# Tuning a nanobody against a DUF952 protein

The target is a DUF952 domain-containing protein from Alphaproteobacteria.

Target sequence: MTAVFKILSLDDWADARRAGVVAPAPIDVKDGCIHLSAEDQVLETARLHFAGRDDLVAVEFAAEDFGDALKWEASRGGALFPHLYAPLPASKAIRARRLSRRISGRYELGEVVS

Starting nanobody, numbered sequentially rather than by an antibody scheme: QVQLQESGGGLVQAGGSLRLSCAASGRISSNFVMGWFRQAPGKEREFVTAIWLLTGGANYADSVKGRFTISRDNAKNTAYLQMNSLKPEDTAVYYCAGIQFYPGNGGKPYFYWGQGTQVTVSS

Structure prediction before any mutation:
């Protein structure tokens, strides 16, 4: 099983669970795919694109659940990132973990919140 | 404002097939998601399948994978759900859902629901 992650606010994750589908972020709509992170990418993504936020969760999914709709494509910096070209059902989430900030400002995966 | 017009459904014997359709009218964007949720009596509404009109990509609940297929016709803003190998456990009201995202709303979606279509699978 290959883990992939979507970073959301706590409120957006609650909305996704109620609605059954994770809403694409503005960048997802712009690019025509849902941007996900591999396990070794998620903390850097939080640091680079969500800095200073204390209301974040990383929601874990299995890449294998998405078949051909999930593609590993080069992004900024040349590394391959998982892009999902289909809706992201909330029911496929394995768990959601808080993204906690250290005193240094770096993120780490924290407690499971759902 | 979006309206969803559903058709299809009915009574079928186990192992049979049905096809549902859902046509969206009104102002929709290329990021519009269409799909189906279902609700059996006394149970919460559950996700069945959805398709992103922009990409044609789809996802399915595990309980329907391999048996149900969602497709789209973007010229008609219509989604179709082909349901094969139906089981009594598939008996439910099936609600077409439309999900639209607006740029100025912080990415928060608007949900639109069809009237619901009864699917009954007899043993």
């Amino acid at each position: 099983m290959t883990a992939v992650f979507k970073i959301l606010s706590l409120d957006d994750w609650a909305d996704a669970r109620r609605a059954g589908v994770v809403a694409p972020a503005p960048i997802d709509v712009k690019d025509g795919c849902i941007h996900l992170s591999a396990e070794d990418q998620v903390l850097e993504t939080a640091r680079l694109h969500f800095a200073g936020r204390d209301d974040l969760v990383a929601v874990e999914f299995a890449a294998e659940d998405f078949g051909d709709a999930l593609k590993w494509e080069a992004s900024r910096g040349g590394a391959l990132f998982p892009h999902l070209y289909a809706p992201l059902p909330a029911s496929k989430a394995i768990r959601a973990r808080r993204l906690s900030r250290r005193i240094s400002g770096r993120y780490e995966l924290g407690e499971v919140v759902s | 404002q979006v309206q969803l017009q559903e058709s299809g459904g009915g009574l079928v014997q186990a192992g049979g097939s049905l096809r549902l359709s859902c046509a969206a009218s009104g102002r929709i964007s290329s990021n519009f998601v269409m799909g189906w949720f279902r609700q059996a009596p006394g149970k919460e509404r559950e996700f069945v399948t959805a398709i992103w009109l922009l990409t044609g990509g789809a996802n399915y609940a595990d309980s329907v994978k391999g048996r149900f297929t969602i497709s789209r016709d973007n010229a008609k803003n219509t989604a179709y759900l082909q349901m094969n190998s139906l089981k009594p456990e598939d008996t439910a009201v099936y609600y077409c859902a439309g999900i639209q995202f607006y740029p100025g709303n912080g990415g928060k979606p608007y949900f639109y629901w069809g009237q619901g279509t009864q699917v009954t699978v007899s043993s």

All structures and outcomes here are computed predictions rather than measurements, so real binding may differ.

## Round 1: Lys108→Arg

Lys108→Arg, in the binder's CDR3 loop, is predicted to stabilize the complex. Lysine forms a salt bridge with target Asp15, while arginine reaches both Asp15 and Asp12. Its broad, positively charged tip probably suits this acidic stretch of helix well enough to offset the nearby positive charge of target Arg18. Arg108 joins the working design.

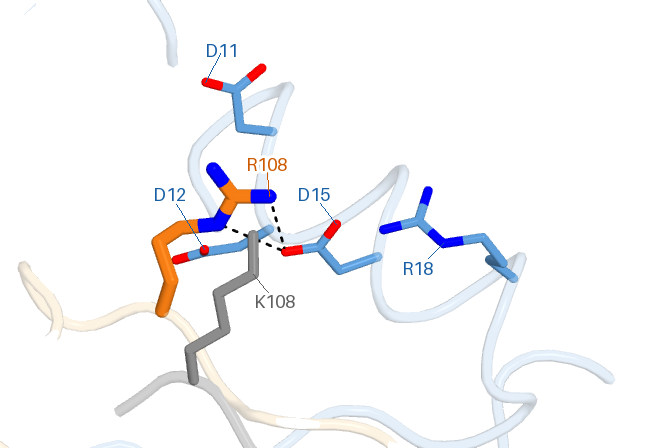
Lys108→Arg, with the old side chain in gray, the new one in orange, and target Asp11, Asp12, Asp15 and Arg18 in blue. Here and below, any dashes link polar atoms that lie close in one sampled model; the text goes by what most predictions agree on, which may be fewer bonds.

## Round 2: Gly57→Lys

In CDR2, Gly57→Lys is predicted to destabilize the complex severely. Glycine lies just within reach of target Tyr85, Ala86 and Pro87, and with lysine the binder can no longer be placed reliably. There may be too little room for a long side chain beside this loop, and Gly57 stays.

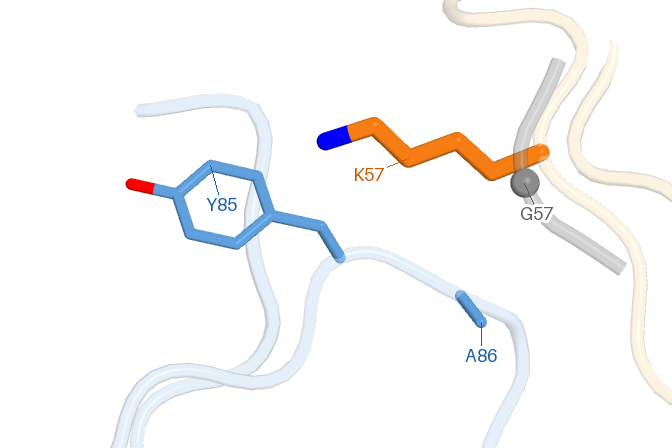
Gly57→Lys beside target Tyr85 and Ala86.

## Round 3: Leu54→Phe

The prediction for Leu54→Phe, also in CDR2, is a much less stable complex. Leucine only grazes target Val29 and Gly32, and phenylalanine finds no lasting partner. Nearby, binder Trp52 trades target Asp28 for Ala86, while binder Val33 and Ile99 lose packing. The ring seems to disturb the fit without contributing anything itself, so leucine remains.

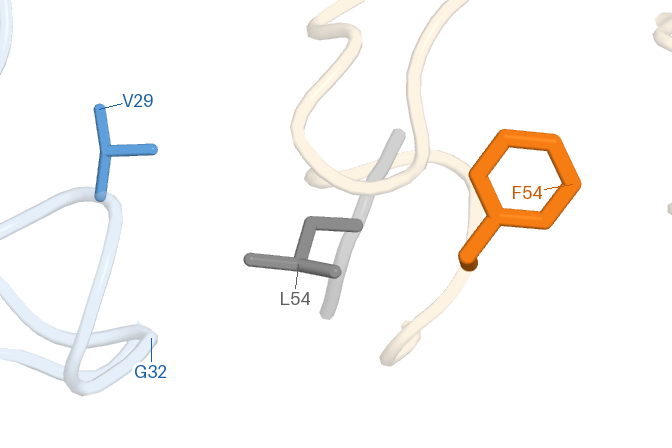
Leu54→Phe with target Val29 and Gly32.

## Round 4: Arg108→Tyr

Arg108→Tyr in CDR3 is expected to destabilize the complex sharply. Tyrosine cannot replace the salt bridges to target Asp12 and Asp15, and no dependable binding arrangement emerges. Loss of the positive charge is the likely cause. The working design keeps arginine.

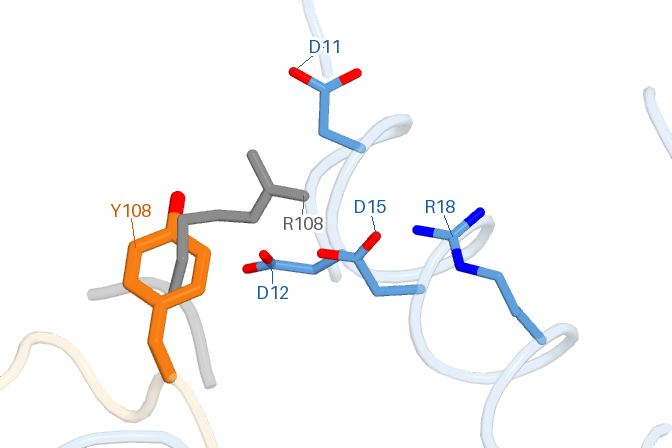
Arg108→Tyr near target Asp11, Asp12, Asp15 and Arg18.

## Round 5: Ile51→Asn

A large predicted destabilization follows Ile51→Asn in CDR2. Isoleucine has only marginal contact with target Pro87, yet asparagine leaves the binder's position uncertain. That contact hardly explains the result, though the hydrophobic side chain may support the shape of CDR2 from within. The mutation is dropped.

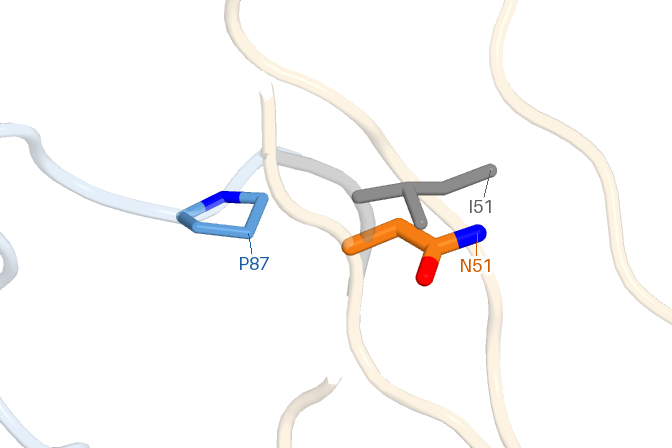
Ile51→Asn alongside target Pro87.

## Round 6: Phe111→Trp

Enlarging a CDR3 ring with Phe111→Trp is predicted to destabilize the complex greatly. Phenylalanine rests against target Asp15 and Ala19, whereas tryptophan keeps Ala19 but exchanges Asp15 for Val21. Binder Ile99 also loses its contact with target Ala23, which suggests that the extra bulk displaces neighboring residues. Phe111 is retained.

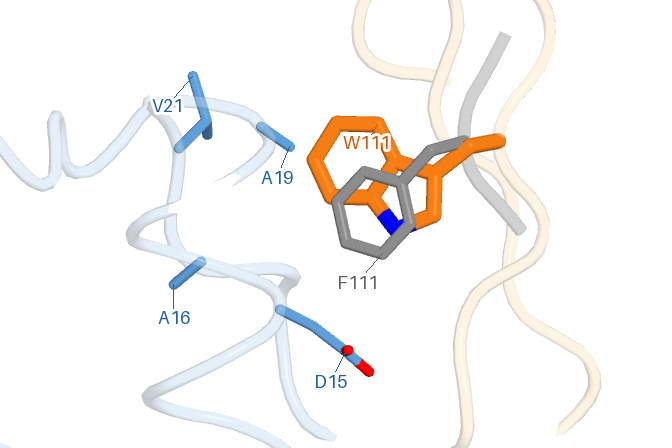
Phe111→Trp with target Asp15, Ala16, Ala19 and Val21.

## Round 7: Pro109→Arg

Pro109→Arg in CDR3 leaves predicted stability essentially unchanged. Both residues sit against target Ala23, and arginine adds a salt bridge to target Asp12. However, binder Arg108 loses its bridge to target Asp15, along with its proximity to Arg18. The gains and losses may simply cancel, and the working design keeps proline.

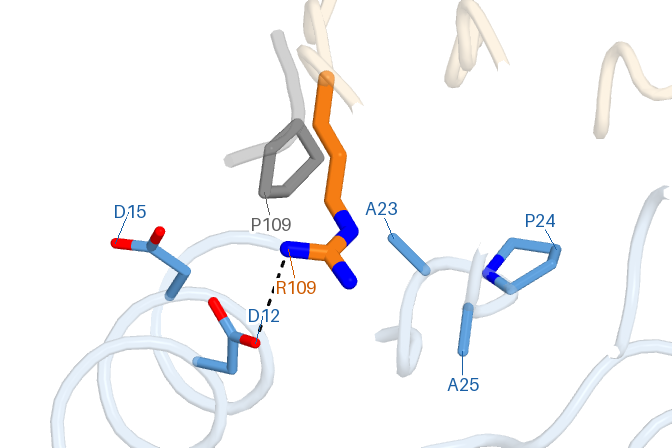
Pro109→Arg near target Asp12, Asp15 and Ala23.

## Round 8: Asn59→Tyr

With Asn59→Tyr in CDR2, the modelled complex is strongly destabilized. Asparagine hydrogen-bonds to the backbone of target Pro87 and leans on Pro89. Tyrosine spreads across target Phe66, Pro89 and Lys92 but gives up that bond. Broader packing appears to be a poor substitute for a well-placed polar contact, so Asn59 stays.

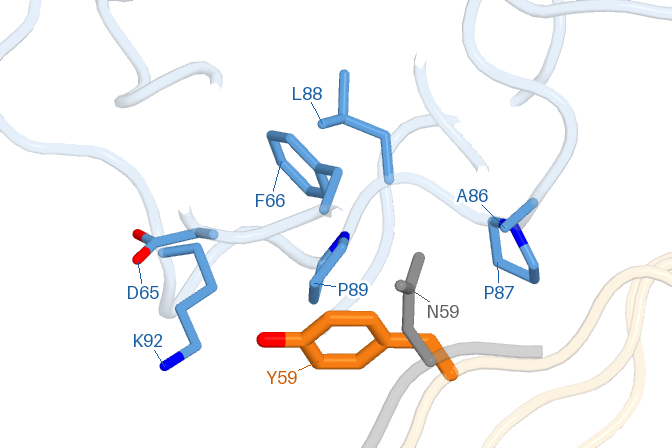
Asn59→Tyr among target Phe66, Pro87, Pro89 and Lys92.

## Round 9: Thr55→Leu

Thr55→Leu, another CDR2 mutation, is predicted to destabilize the complex. Threonine lightly touches target Gly32 and Tyr85, while leucine only skims Gly32. Packing also slips elsewhere, including between binder Val33 and target Pro24. A small polar residue probably fits this edge better, and threonine is kept.

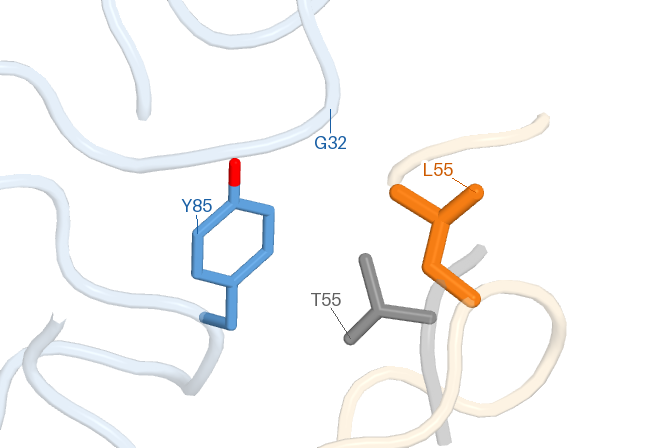
Thr55→Leu beside target Gly32 and Tyr85.

## Round 10: Ile99→Thr

In CDR3, Ile99→Thr is predicted to stabilize the complex greatly. Both side chains contact target Ala23, so the visible differences lie elsewhere. Binder Trp52 gains packing with target Ala86, binder Thr55 with target Tyr85, and binder Phe101 with target Pro24. Meanwhile, binder Phe37 leaves target Ala19, and binder Asp62 loses its salt bridge to target Lys92.

Threonine is branched like isoleucine but smaller and more polar, which may let the surrounding loops settle closer to the target. Thr99 joins Arg108 in the working design.

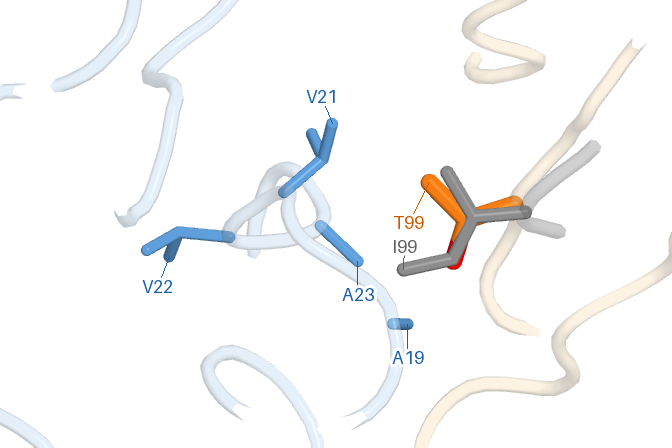
Ile99→Thr with target Ala19, Val21, Val22 and Ala23.

## Round 11: Asn31→Ile

The CDR1 mutation Asn31→Ile brings a steep fall in predicted stability. Asparagine rests on target Val29, but isoleucine holds no consistent contact. Binder Thr55 also loses its packing and backbone hydrogen bond with target Tyr85, shifting toward Gly32. The branched hydrophobic residue may change how the whole binder sits, and it is not carried forward.

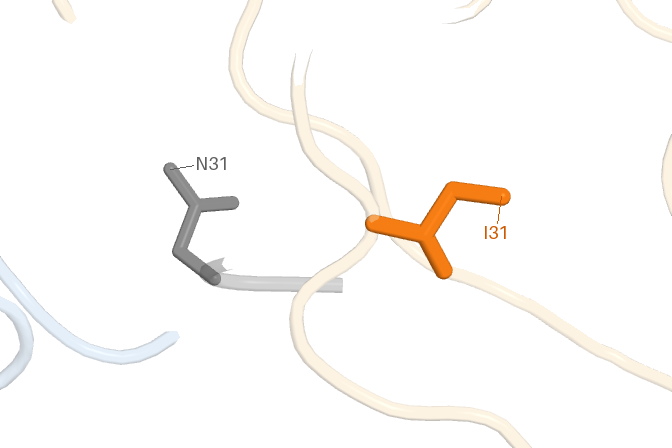
Asn31→Ile, with the old binder overlaid on the new pose and no target residue near enough to draw.

## Round 12: Gly57→Gln

Gly57→Gln in CDR2 is expected to destabilize the complex heavily. Glycine's light contact with target Tyr85, Ala86 and Pro87 gives way to an uncertain binding geometry. Because neutral glutamine fares as poorly as lysine, size or backbone flexibility is a likelier explanation than charge. Glycine stays.

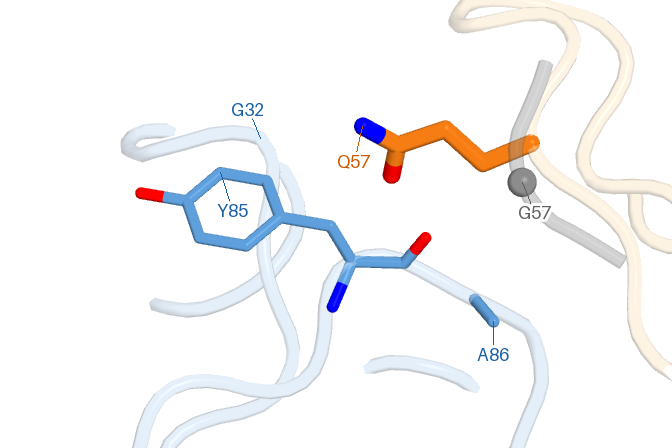
Gly57→Gln near target Gly32, Tyr85 and Ala86.

## Round 13: Asn59→Asp

Adding a negative charge to CDR2 through Asn59→Asp is predicted to destabilize the complex substantially. Aspartate stays against target Pro89 and gains a salt bridge to Lys92, but loses the Phe66 contact and the hydrogen bond to Pro87. The backbone hydrogen bond between binder Tyr60 and target Lys92 disappears too.

Together with the tyrosine result, this points to the importance of asparagine's amide, which can donate a hydrogen bond where aspartate cannot. Asn59 remains.

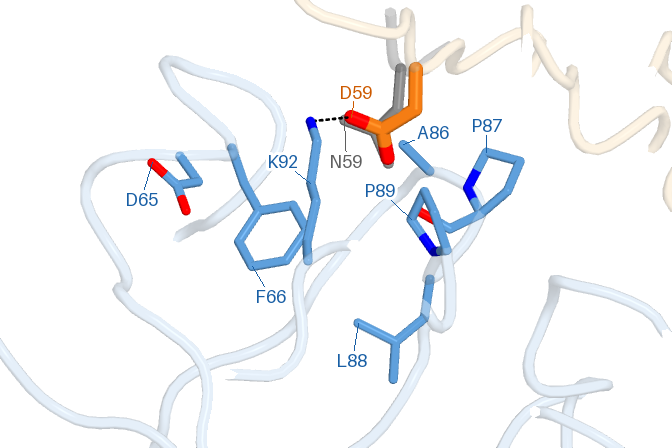
Asn59→Asp among target Phe66, Pro87, Pro89 and Lys92.

## Round 14: Thr99→Phe

For Thr99→Phe in CDR3, the prediction is severe destabilization. Threonine fits against target Ala23, whereas the phenylalanine variant has no trustworthy placement. A large ring plausibly overfills this spot, so the working design keeps threonine.

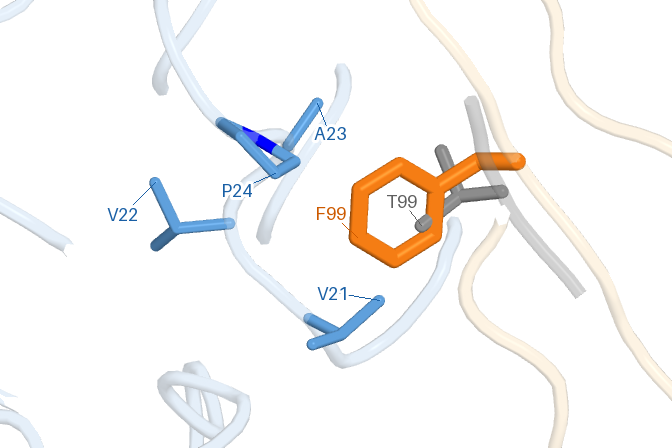
Thr99→Phe beside target Val21, Val22, Ala23 and Pro24.

## Round 15: Arg108→Phe

Arg108→Phe in CDR3 is predicted to destabilize the complex by a wide margin. The salt bridge to target Asp15 vanishes, and the ring makes no persistent contact in its place. Binder Thr55 and Thr99 lose packing as well. As with tyrosine, an uncharged aromatic seems ill-suited to this acidic patch, and Arg108 stays.

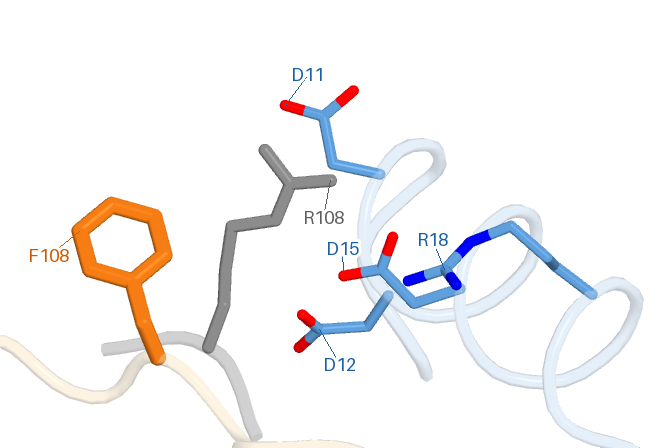
Arg108→Phe with target Asp11, Asp12, Asp15 and Arg18.

## Round 16: Thr99→His

Thr99→His in CDR3 strongly destabilizes the predicted complex. Histidine keeps the contact with target Ala23 and adds Val21. Salt bridges also return between binder Asp62 and target Lys92, and between binder Arg108 and target Asp12. These gains do not explain the outcome, although a preference for a small side chain would fit every residue tried here. Thr99 is retained.

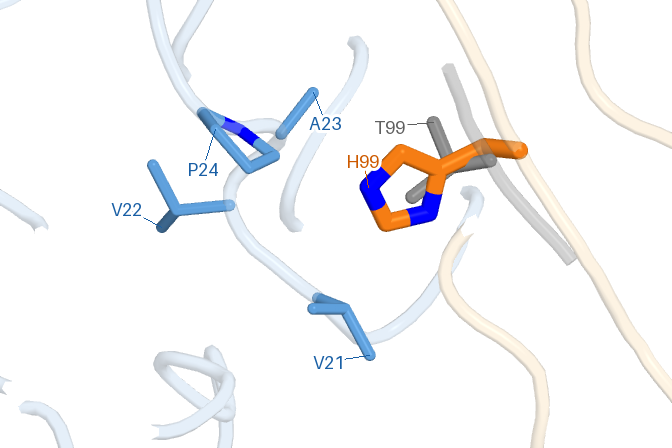
Thr99→His beside target Val21, Val22, Ala23 and Pro24.

## The resulting design

The best design carries Lys108→Arg and Ile99→Thr. Its interface is confidently modelled, and the complex is predicted to be far more stable than the starting one.

Final sequence: QVQLQESGGGLVQAGGSLRLSCAASGRISSNFVMGWFRQAPGKEREFVTAIWLLTGGANYADSVKGRFTISRDNAKNTAYLQMNSLKPEDTAVYYCAGTQFYPGNGGRPYFYWGQGTQVTVSS

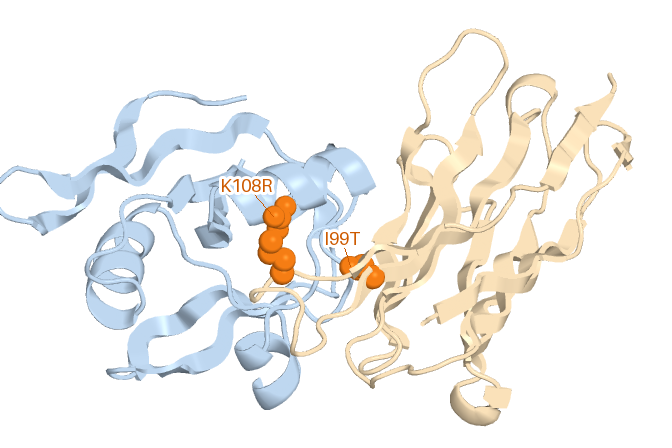
The whole final complex, with the target in pale blue, the binder in pale orange, and binder Thr99 and Arg108 as orange spheres.

## What this target wants from a binder

The predictions favor a CDR2 that fits closely against the target loop from Tyr85 to Pro89. Binder Thr55 and Asn59 supply compact polar side chains that hydrogen-bond to its backbone, and Gly57 appears to leave the necessary room. Binder Trp52, never mutated here, spans from this loop to target Pro24, Asp28 and Gly32 through Ile34. Nearby, the binder's Asn31, Ile51 and Leu54 each outperform the replacement tried, despite their modest contacts.

In CDR3, the predictions favor a small residue at position 99, with threonine against target Ala23, and a positive charge at 108, preferably arginine facing target Asp15. Binder Phe111 suits the helix surface at target Asp15 and Ala19, while the untested binder Phe101 covers target Ala23 through Pro26. Position 109 accepts either proline or arginine.

The changes to avoid are extra bulk at binder positions 54, 55, 57, 99 and 111, uncharged aromatics at 108, and trading Asn59's hydrogen bond for more packing or a salt bridge. On this modelled surface, added contacts alone are a poor guide to a more stable complex.